# Fitting a helical minibinder to MIF

The starting design is an 84-residue helical minibinder with no reliably predicted position on its target, macrophage migration inhibitory factor (MIF) from Pasteurellaceae. Every structure and effect on binding here comes from a computer prediction, not a measurement.

Target sequence: MAFILLKTNQPLSAEQENALQAQIGQAMGLIGQSADYLLLGLEGGQSLYLRGAKQPAALLQISIFGNDSHQGYAPFSQALTQIVSQTLAIPAANIYIKFDDLQSWAVAGRLMEK

Starting binder: SMSREEVERRLRKGARRFLRALRAANKAAEDADDTIELLEIHFRFQKALDRAYRAGNEEAFRRFMRVLRELLRELDEFIRRKNQ

Predicted structure:
Amino acid sequence: MAFILLKTNQPLSAEQENALQAQIGQAMGLIGQSADYLLLGLEGGQSLYLRGAKQPAALLQISIFGNDSHQGYAPFSQALTQIVSQTLAIPAANIYIKFDDLQSWAVAGRLMEK
Amino acid sequence: SMSREEVERRLRKGARRFLRALRAANKAAEDADDTIELLEIHFRFQKALDRAYRAGNEEAFRRFMRVLRELLRELDEFIRRKNQ
């Protein structure tokens, strides 16, 4: 199960949002996750500064429950960087990704713990 | 006998098989209780996959395959219950 929050200082059109959700969903298999259990947040127009300037940039915050081996994180990071860079015209070097391995998670009011 | 590379290749194949079956089961899910049941099956799969990748040997792969077969049966049983 996964939560992904994409923040960018670029505006997001409806077409760009649809492309992001579809392609990010398709990439979920790289980390052994189903897109059916992905909650995806997209936040455009955020105040992001990289190297002291408001140049085109994005941050992906990825929360994963149940993948302590980090299987697939490297190819997933590459895929997400390509998807975001191509869809939003952001240089790959300006895209940051973080992974948080969750100790607990609740869905539909049900707590799941390690 | 089996290399870590070969183990990891077989684990990826097993994971693709599981994810296809899970997608089919999710199409049959009707309410929050169904969603929770399938989420718990997915979590058990993820734990088994994670353990197998960490160990990376033939014994770990064989244990993973036993868990995978059990979880695939549970997904098939779920689908059959929803089709009744």
């Amino acid at each position: 199960m996964a939560f992904i929050l994409l923040k960018t200082n670029q505006p997001l059109s409806a077409e760009q949002e649809n492309a992001l959700q579809a392609q990010i969903g398709q990439a979920m298999g790289l980390i052994g996750q189903s897109a059916d259990y992905l909650l995806l947040g997209l936040e455009g127009g955020q105040s992001l500064y990289l190297r002291g300037a408001k140049q085109p940039a994005a941050l992906l915050q990825i929360s994963i429950f149940g993948n302590d081996s980090h299987q697939g994180y490297a190819p997933f990071s590459q895929a997400l960087t390509q998807i975001v860079s191509q869809t939003l015209a952001i240089p790959a070097a300006n895209i940051y990704i973080k992974f948080d391995d969750l100790q607990s998670w609740a869905v539909a009011g049900r707590l799941m713990e390690k | 006998s089996m290399s870590r590379e070969e183990v990891e290749r077989r684990l990826r194949k097993g994971a693709r098989r599981f994810l296809r079956a899970l997608r089919a089961a999710n199409k049959a899910a009707e309410d929050a209780d169904d969603t929770i049941e399938l989420l718990e099956i997915h979590f058990r799969f993820q734990k088994a996959l994670d353990r197998a990748y960490r160990a990376g040997n033939e014994e770990a792969f064989r244990r993973f395959m036993r868990v995978l077969r059990e979880l695939l049966r549970e997904l098939d049983e779920f689908i059959r219950r929803k089709n009744q």

Each design adds substitutions to the parent, the best binder so far, and is compared with it. Substituted residues always belong to the binder. Where a binder lacks a dependable pose, its contacts cannot be assigned.

## Along the binder's first two helices

Q: Hypothetically, would L39->A and D50->N, both in helix 2, make binding worse or better?

A: Neither, by prediction. Shortening one side chain and neutralizing another leaves the pose unresolved, and the starting design remains the parent.

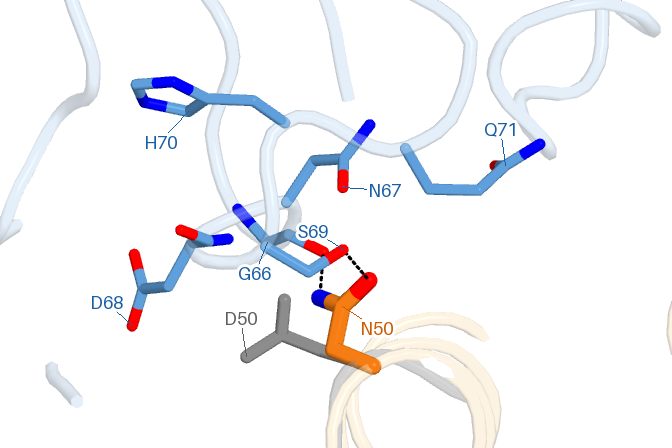
D50->N near target G66 to Q71, with the old side chain gray, the new one orange and target residues blue. Throughout, dashed lines are the polar contacts of just the one model drawn; only those that persist from model to model count as bonds in the text.

Q: I only have budget for improvements. Does L39->S with L49->E, in helix 2, qualify?

A: It doesn't; predicted binding goes down. No clear pose emerges, though losing two leucines may cost useful hydrophobic surface.

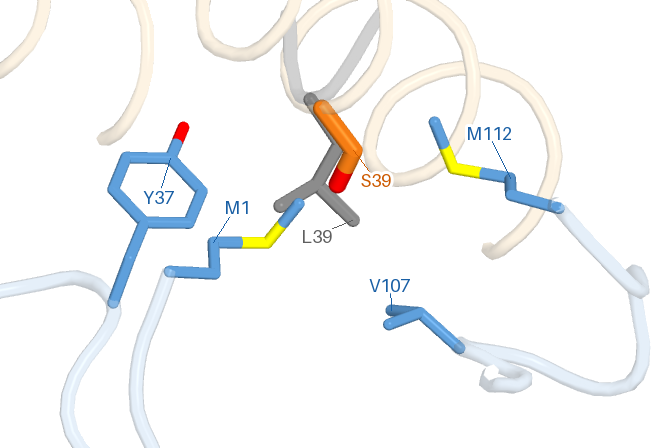
L39->S with target M1, Y37, V107 and M112.

Q: After L38->V and D50->A in helix 2, does binding go down?

A: Yes, it is predicted to fall. Valine suits helices less well than leucine, but there are no trustworthy contacts to explain the result.

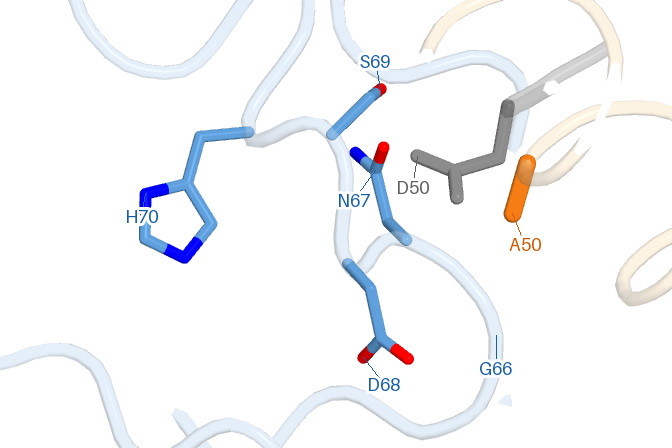
D50->A with target G66 to H70.

Q: Can I order I36->W with H42->L, in helix 2, without worrying about losing binding?

A: Yes, predicted binding holds steady. The new hydrophobic side chains leave the placement uncertain and are not kept.

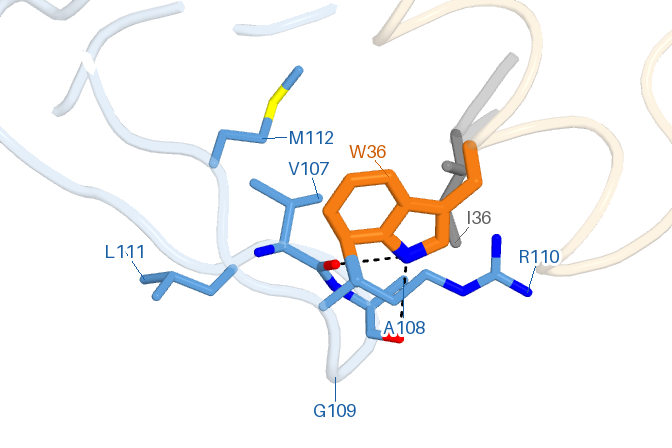
I36->W with target V107 to M112.

Q: What do L19->F and L22->K, in helix 1, do to the strength of the complex?

A: They weaken it in the model. An added ring and charge might disturb helix packing, although no settled pose supports that guess.

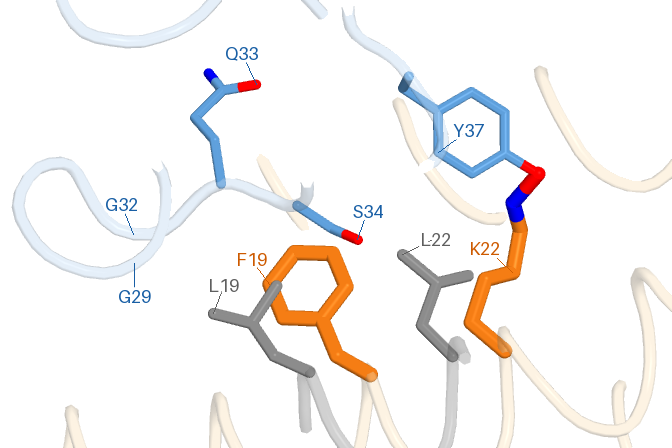
L19->F and L22->K with target G29, G32, Q33, S34 and Y37.

Q: Would F43->L and Q46->N, in helix 2, make this a worse binder or a better one?

A: Neither, as computed. With both side chains smaller, the binder still finds no definite position, and the parent stays.

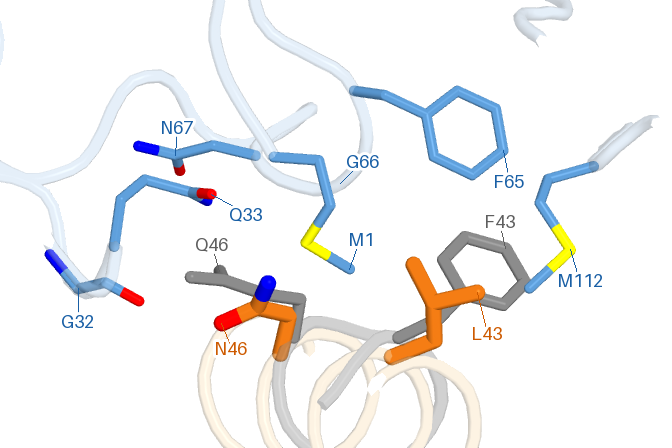
F43->L and Q46->N with target residues including G32, F65, G66 and M112.

Q: If I can only pay for gains, does H42->K with D50->R, in helix 2, qualify?

A: It doesn't; modelled binding drops. The helix becomes more positive, but the pose is too uncertain to reveal a cause.

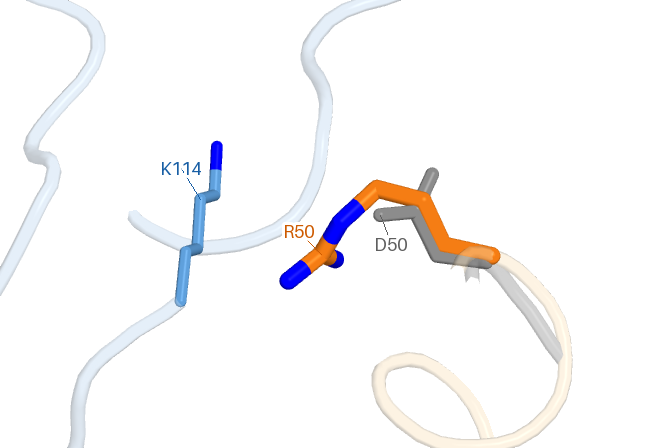
D50->R with target K114, the old binder laid onto the new pose.

Q: Does binding fall after N26->H in helix 1 and A52->G in helix 2?

A: No, it is predicted to stay level, despite glycine's tendency to loosen helices. The pose remains unresolved, and neither substitution is kept.

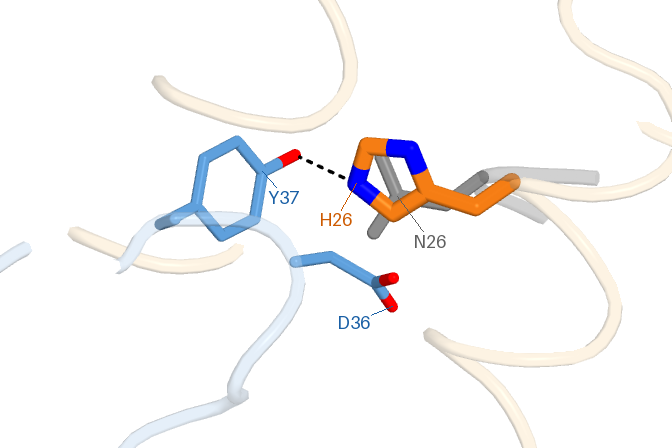
N26->H with target D36 and Y37.

Q: Can I order A15->I in helix 1 with L39->A in helix 2 without risking binding?

A: Yes, binding is expected to improve, and this design becomes the parent. It has a credible pose: I15 rests on target G32, while A39 lies against target Y37 and hydrogen-bonds to it through the binder's backbone.

Isoleucine may fill the space beside a glycine, while alanine lets the tyrosine approach the helix. L39->A brought no gain alongside D50->N, so its context seems to matter.

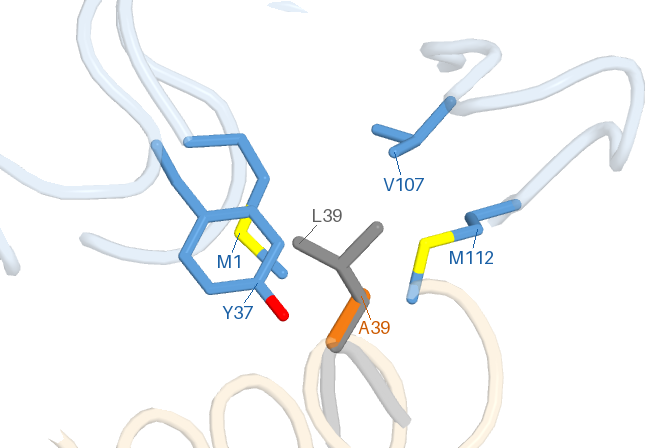
L39->A with target M1, Y37, V107 and M112.

## Around the target's G32 to Y37 loop

Q: In helix 1, L19 lies against target G32, Q33 and S34, and R23 grazes target D36. What do L19->S and R23->L do to the complex?

A: They weaken it greatly in the prediction, and the defined pose is lost. Serine is probably too small to cover the loop, and leucine offers no charge to complement target D36.

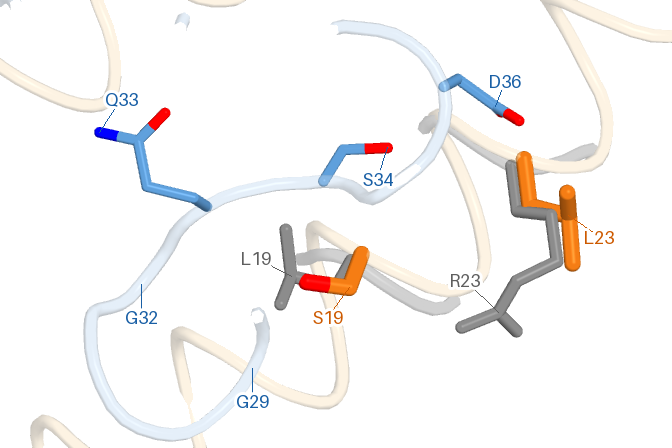
L19->S and R23->L with target G29, G32, Q33, S34 and D36.

Q: In helix 2, F43 contacts target F65, G66 and M112, while Q46 touches target G66 and hydrogen-bonds to the backbone of target G32. Would F43->L and Q46->N make this parent worse or better?

A: Far better, by prediction, and both are carried forward. L43 touches only target F65, and N46 keeps the glutamine's contacts. Binder A39 and E40 now reach target M112, and binder H42 moves its hydrogen bond from the backbone of target G32 to that of S34.

The smaller side chains may let helix 2 settle more snugly. This same pair did nothing for the starting design, which suggests that it helps only once the binder has a defined position.

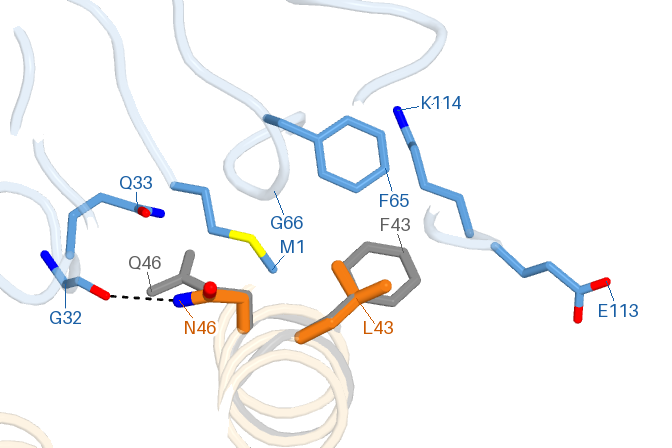
F43->L and Q46->N with target residues including M1, G32, Q33, F65 and G66.

Q: I15 in helix 1 rests on target G32, and L38 in helix 2 just brushes target Y37. On a budget for improvements only, does I15->N with L38->R qualify?

A: It doesn't; predicted binding falls sharply, and the placement becomes uncertain. Putting polar groups in place of these hydrophobic ones may spoil the contact with target G32, the binder's own packing, or both.

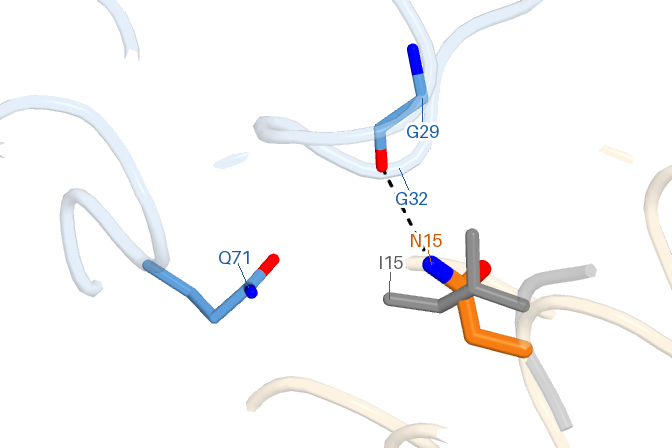
I15->N with target G29, G32 and Q71.

Q: I15 covers target G32, while H42 in helix 2 touches target Q33 and hydrogen-bonds to the backbone of target S34. After I15->A and H42->F, does binding go down?

A: Yes, steeply in the model. A15 makes no lasting contact, and F42 meets target M1, Q33 and Y37 but cannot form the hydrogen bond. Binder L22 gains contact with target Y37, and binder Y53 bonds to target Q71. However, binder L19, T35 and A39 lose their respective links to target S34, Y37 and M112. The added contacts apparently cannot replace those lost, and either substitution could be responsible.

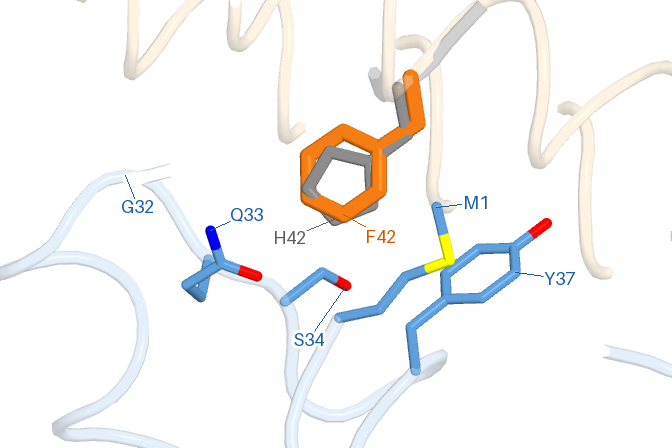
H42->F with target M1, G32, Q33, S34 and Y37.

Q: In helix 1, L19 sits against target Q33 and S34, and L22 skims target S34 and Y37. Can I order L19->H with L22->T without losing binding?

A: No, binding is expected to drop a long way, and no dependable pose remains. Every design replacing L19 has fared worse, suggesting that leucine fits here, though each carries a second substitution.

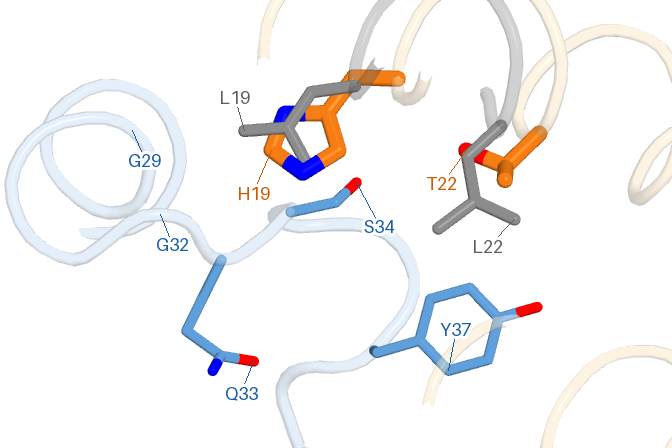
L19->H and L22->T with target G29, G32, Q33, S34 and Y37.

## The target's G66 to Q71 loop and the edges of the site

Q: N26 in helix 1 touches target D36 and Y37, hydrogen-bonding to the latter. D50 in helix 2 lies along target N67 to S69, bonding to the D68 and S69 backbone and the S69 side chain. What do N26->M and D50->N do to the complex?

A: They strengthen it in the prediction, giving a new parent. M26 lies against target D36 and Y37 without the hydrogen bond. N50 touches target N67 and S69, bonding to S69 and the backbone of target G66. Binder R23 settles against target D36 and binder L43 gains target M1 and M112, while binder A39 and E40 let go of M112.

D50 sat close to the like-charged target D68, so a neutral amide plausibly relieves repulsion. Methionine may also suit the tyrosine ring. Neither effect is isolated, and D50->N with L39->A did not help the starting design.

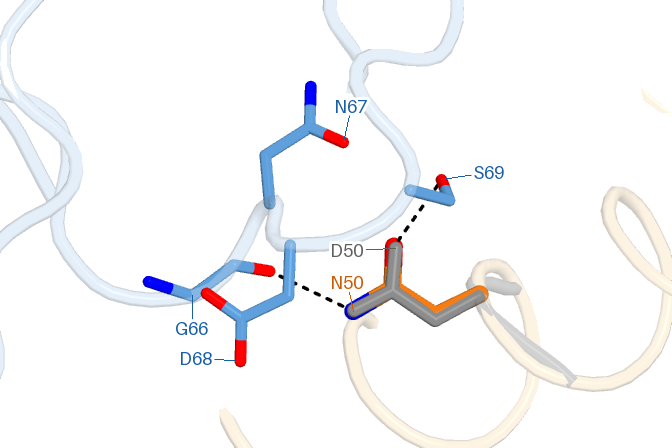
D50->N with target G66, N67, D68 and S69.

Q: In helix 2, E40 forms a salt bridge with target R110, and Y53 leans on target Q71. Hypothetically, would E40->M and Y53->Q make binding worse or better?

A: Much worse, as computed. M40 only grazes target R110 and M112, while Q53 contacts target S69 and Q71. Binder T35 gains packing against target Y37, but binder L43 loses target M1 and M112. The missing salt bridge is a likely cost, and the missing ring may add to it.

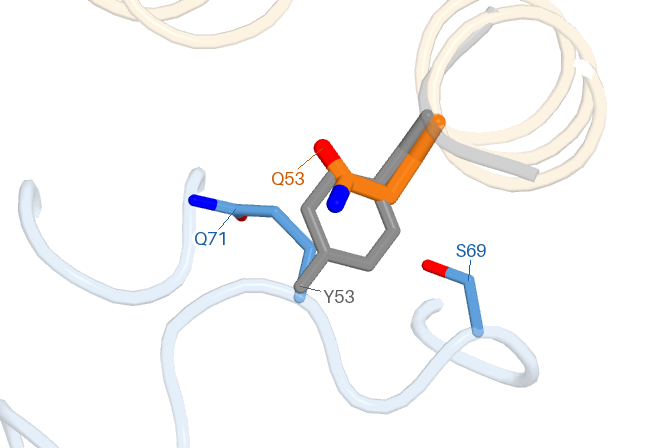
Y53->Q with target S69 and Q71.

Q: R23 in helix 1 forms a salt bridge with target D36, and L49 in helix 2 lightly touches target G32 and Q71. If I fund only improvements, does R23->F with L49->Y qualify?

A: It doesn't; modelled binding plunges, and the pose is no longer reliable. Phenylalanine cannot pair with the aspartate's charge, and tyrosine may crowd the interface.

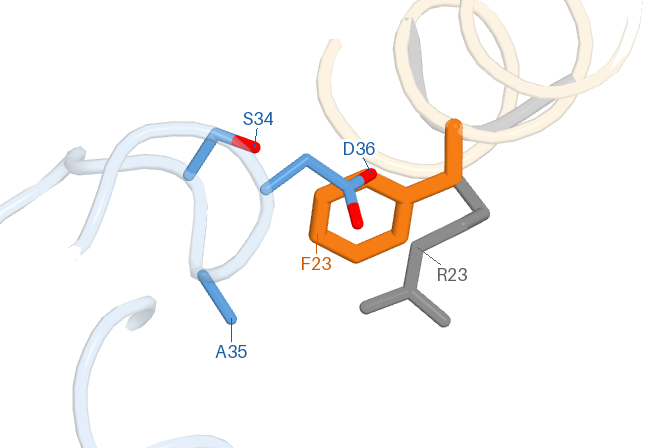
R23->F with target S34, A35 and D36, the variant laid onto the parent's pose.

Q: I15 in helix 1 meets target G32, and Y53 in helix 2 meets target Q71. Does binding go down after I15->V and Y53->F?

A: Yes, it is predicted to decline. F53 keeps its contact, but V15 scarcely reaches target G29 and G32. Binder E40 gains target M112, while binder L43 loses target M1 and M112. Valine may be too short, although a role for the tyrosine hydroxyl cannot be excluded.

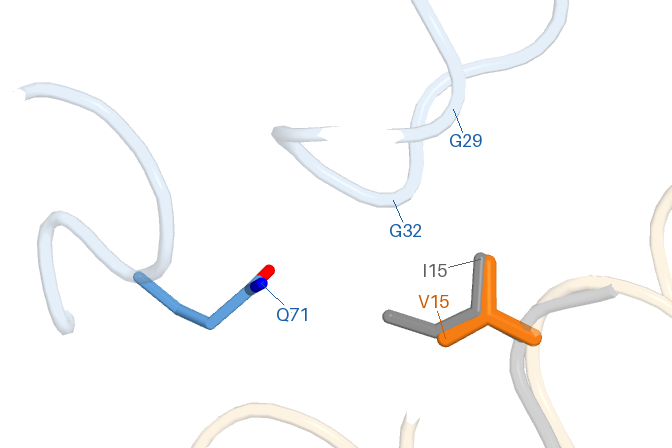
I15->V with target G29, G32 and Q71.

Q: In helix 2, H42 touches target Q33 and Y37 and bonds to the backbone of target S34. R54 touches target D68 and S69 and bonds to the D68 backbone. Can I safely order H42->Q with R54->N?

A: No, predicted binding drops. Q42 hydrogen-bonds to the backbone of target G32 and S34 but lacks the ring's packing, and N54 touches only target S69. Binder R23 also loses its contact and salt bridge with target D36. The extra hydrogen bond seems not to repay these losses.

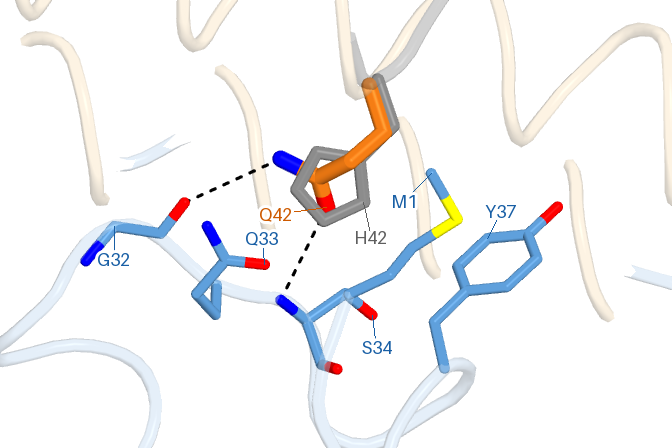
H42->Q with target M1, G32, Q33, S34 and Y37.

## The whole interface

The best design carries A15->I, N26->M, L39->A, F43->L, Q46->N and D50->N. It has a confidently modelled interface and is predicted to bind far better than the start.

Final binder: SMSREEVERRLRKGIRRFLRALRAAMKAAEDADDTIELAEIHLRFNKALNRAYRAGNEEAFRRFMRVLRELLRELDEFIRRKNQ

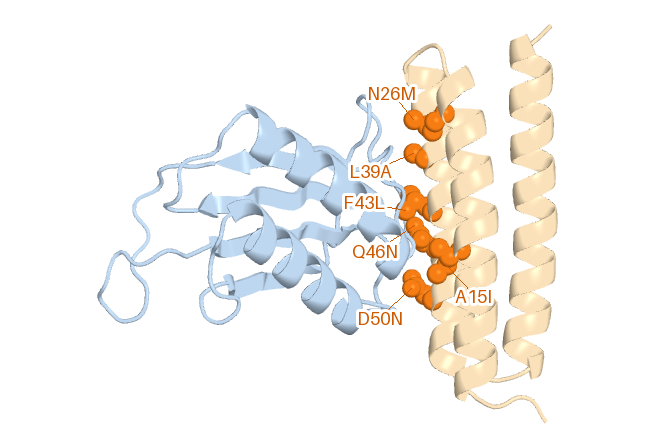
The final complex, with the target pale blue, the binder pale orange and side chains that differ from the start as orange spheres.

Because substitutions came in pairs, the preferences at single positions are inferences. Along the target's G32 to Y37 loop, the predictions favor hydrophobic cover from binder I15, L19 and M26, with a small A39 beside target Y37. Binder H42 and N46 supply hydrogen bonds to that loop's backbone, and a medium-sized L43 fits against target M1, F65 and M112.

At the target's G66 to Q71 loop, they favor a neutral, hydrogen-bonding N50 on the binder, supported by the ring of Y53 and the long reach of R54. At the edges they favor complementary charges: binder R23 opposite target D36, and binder E40 opposite target R110.

The predictions argue against shortening I15, making positions 15 or 19 polar, placing an acid beside target D68, or trading either salt bridge for a hydrophobic residue. At position 42, they favor keeping a side chain that can both pack and hydrogen-bond.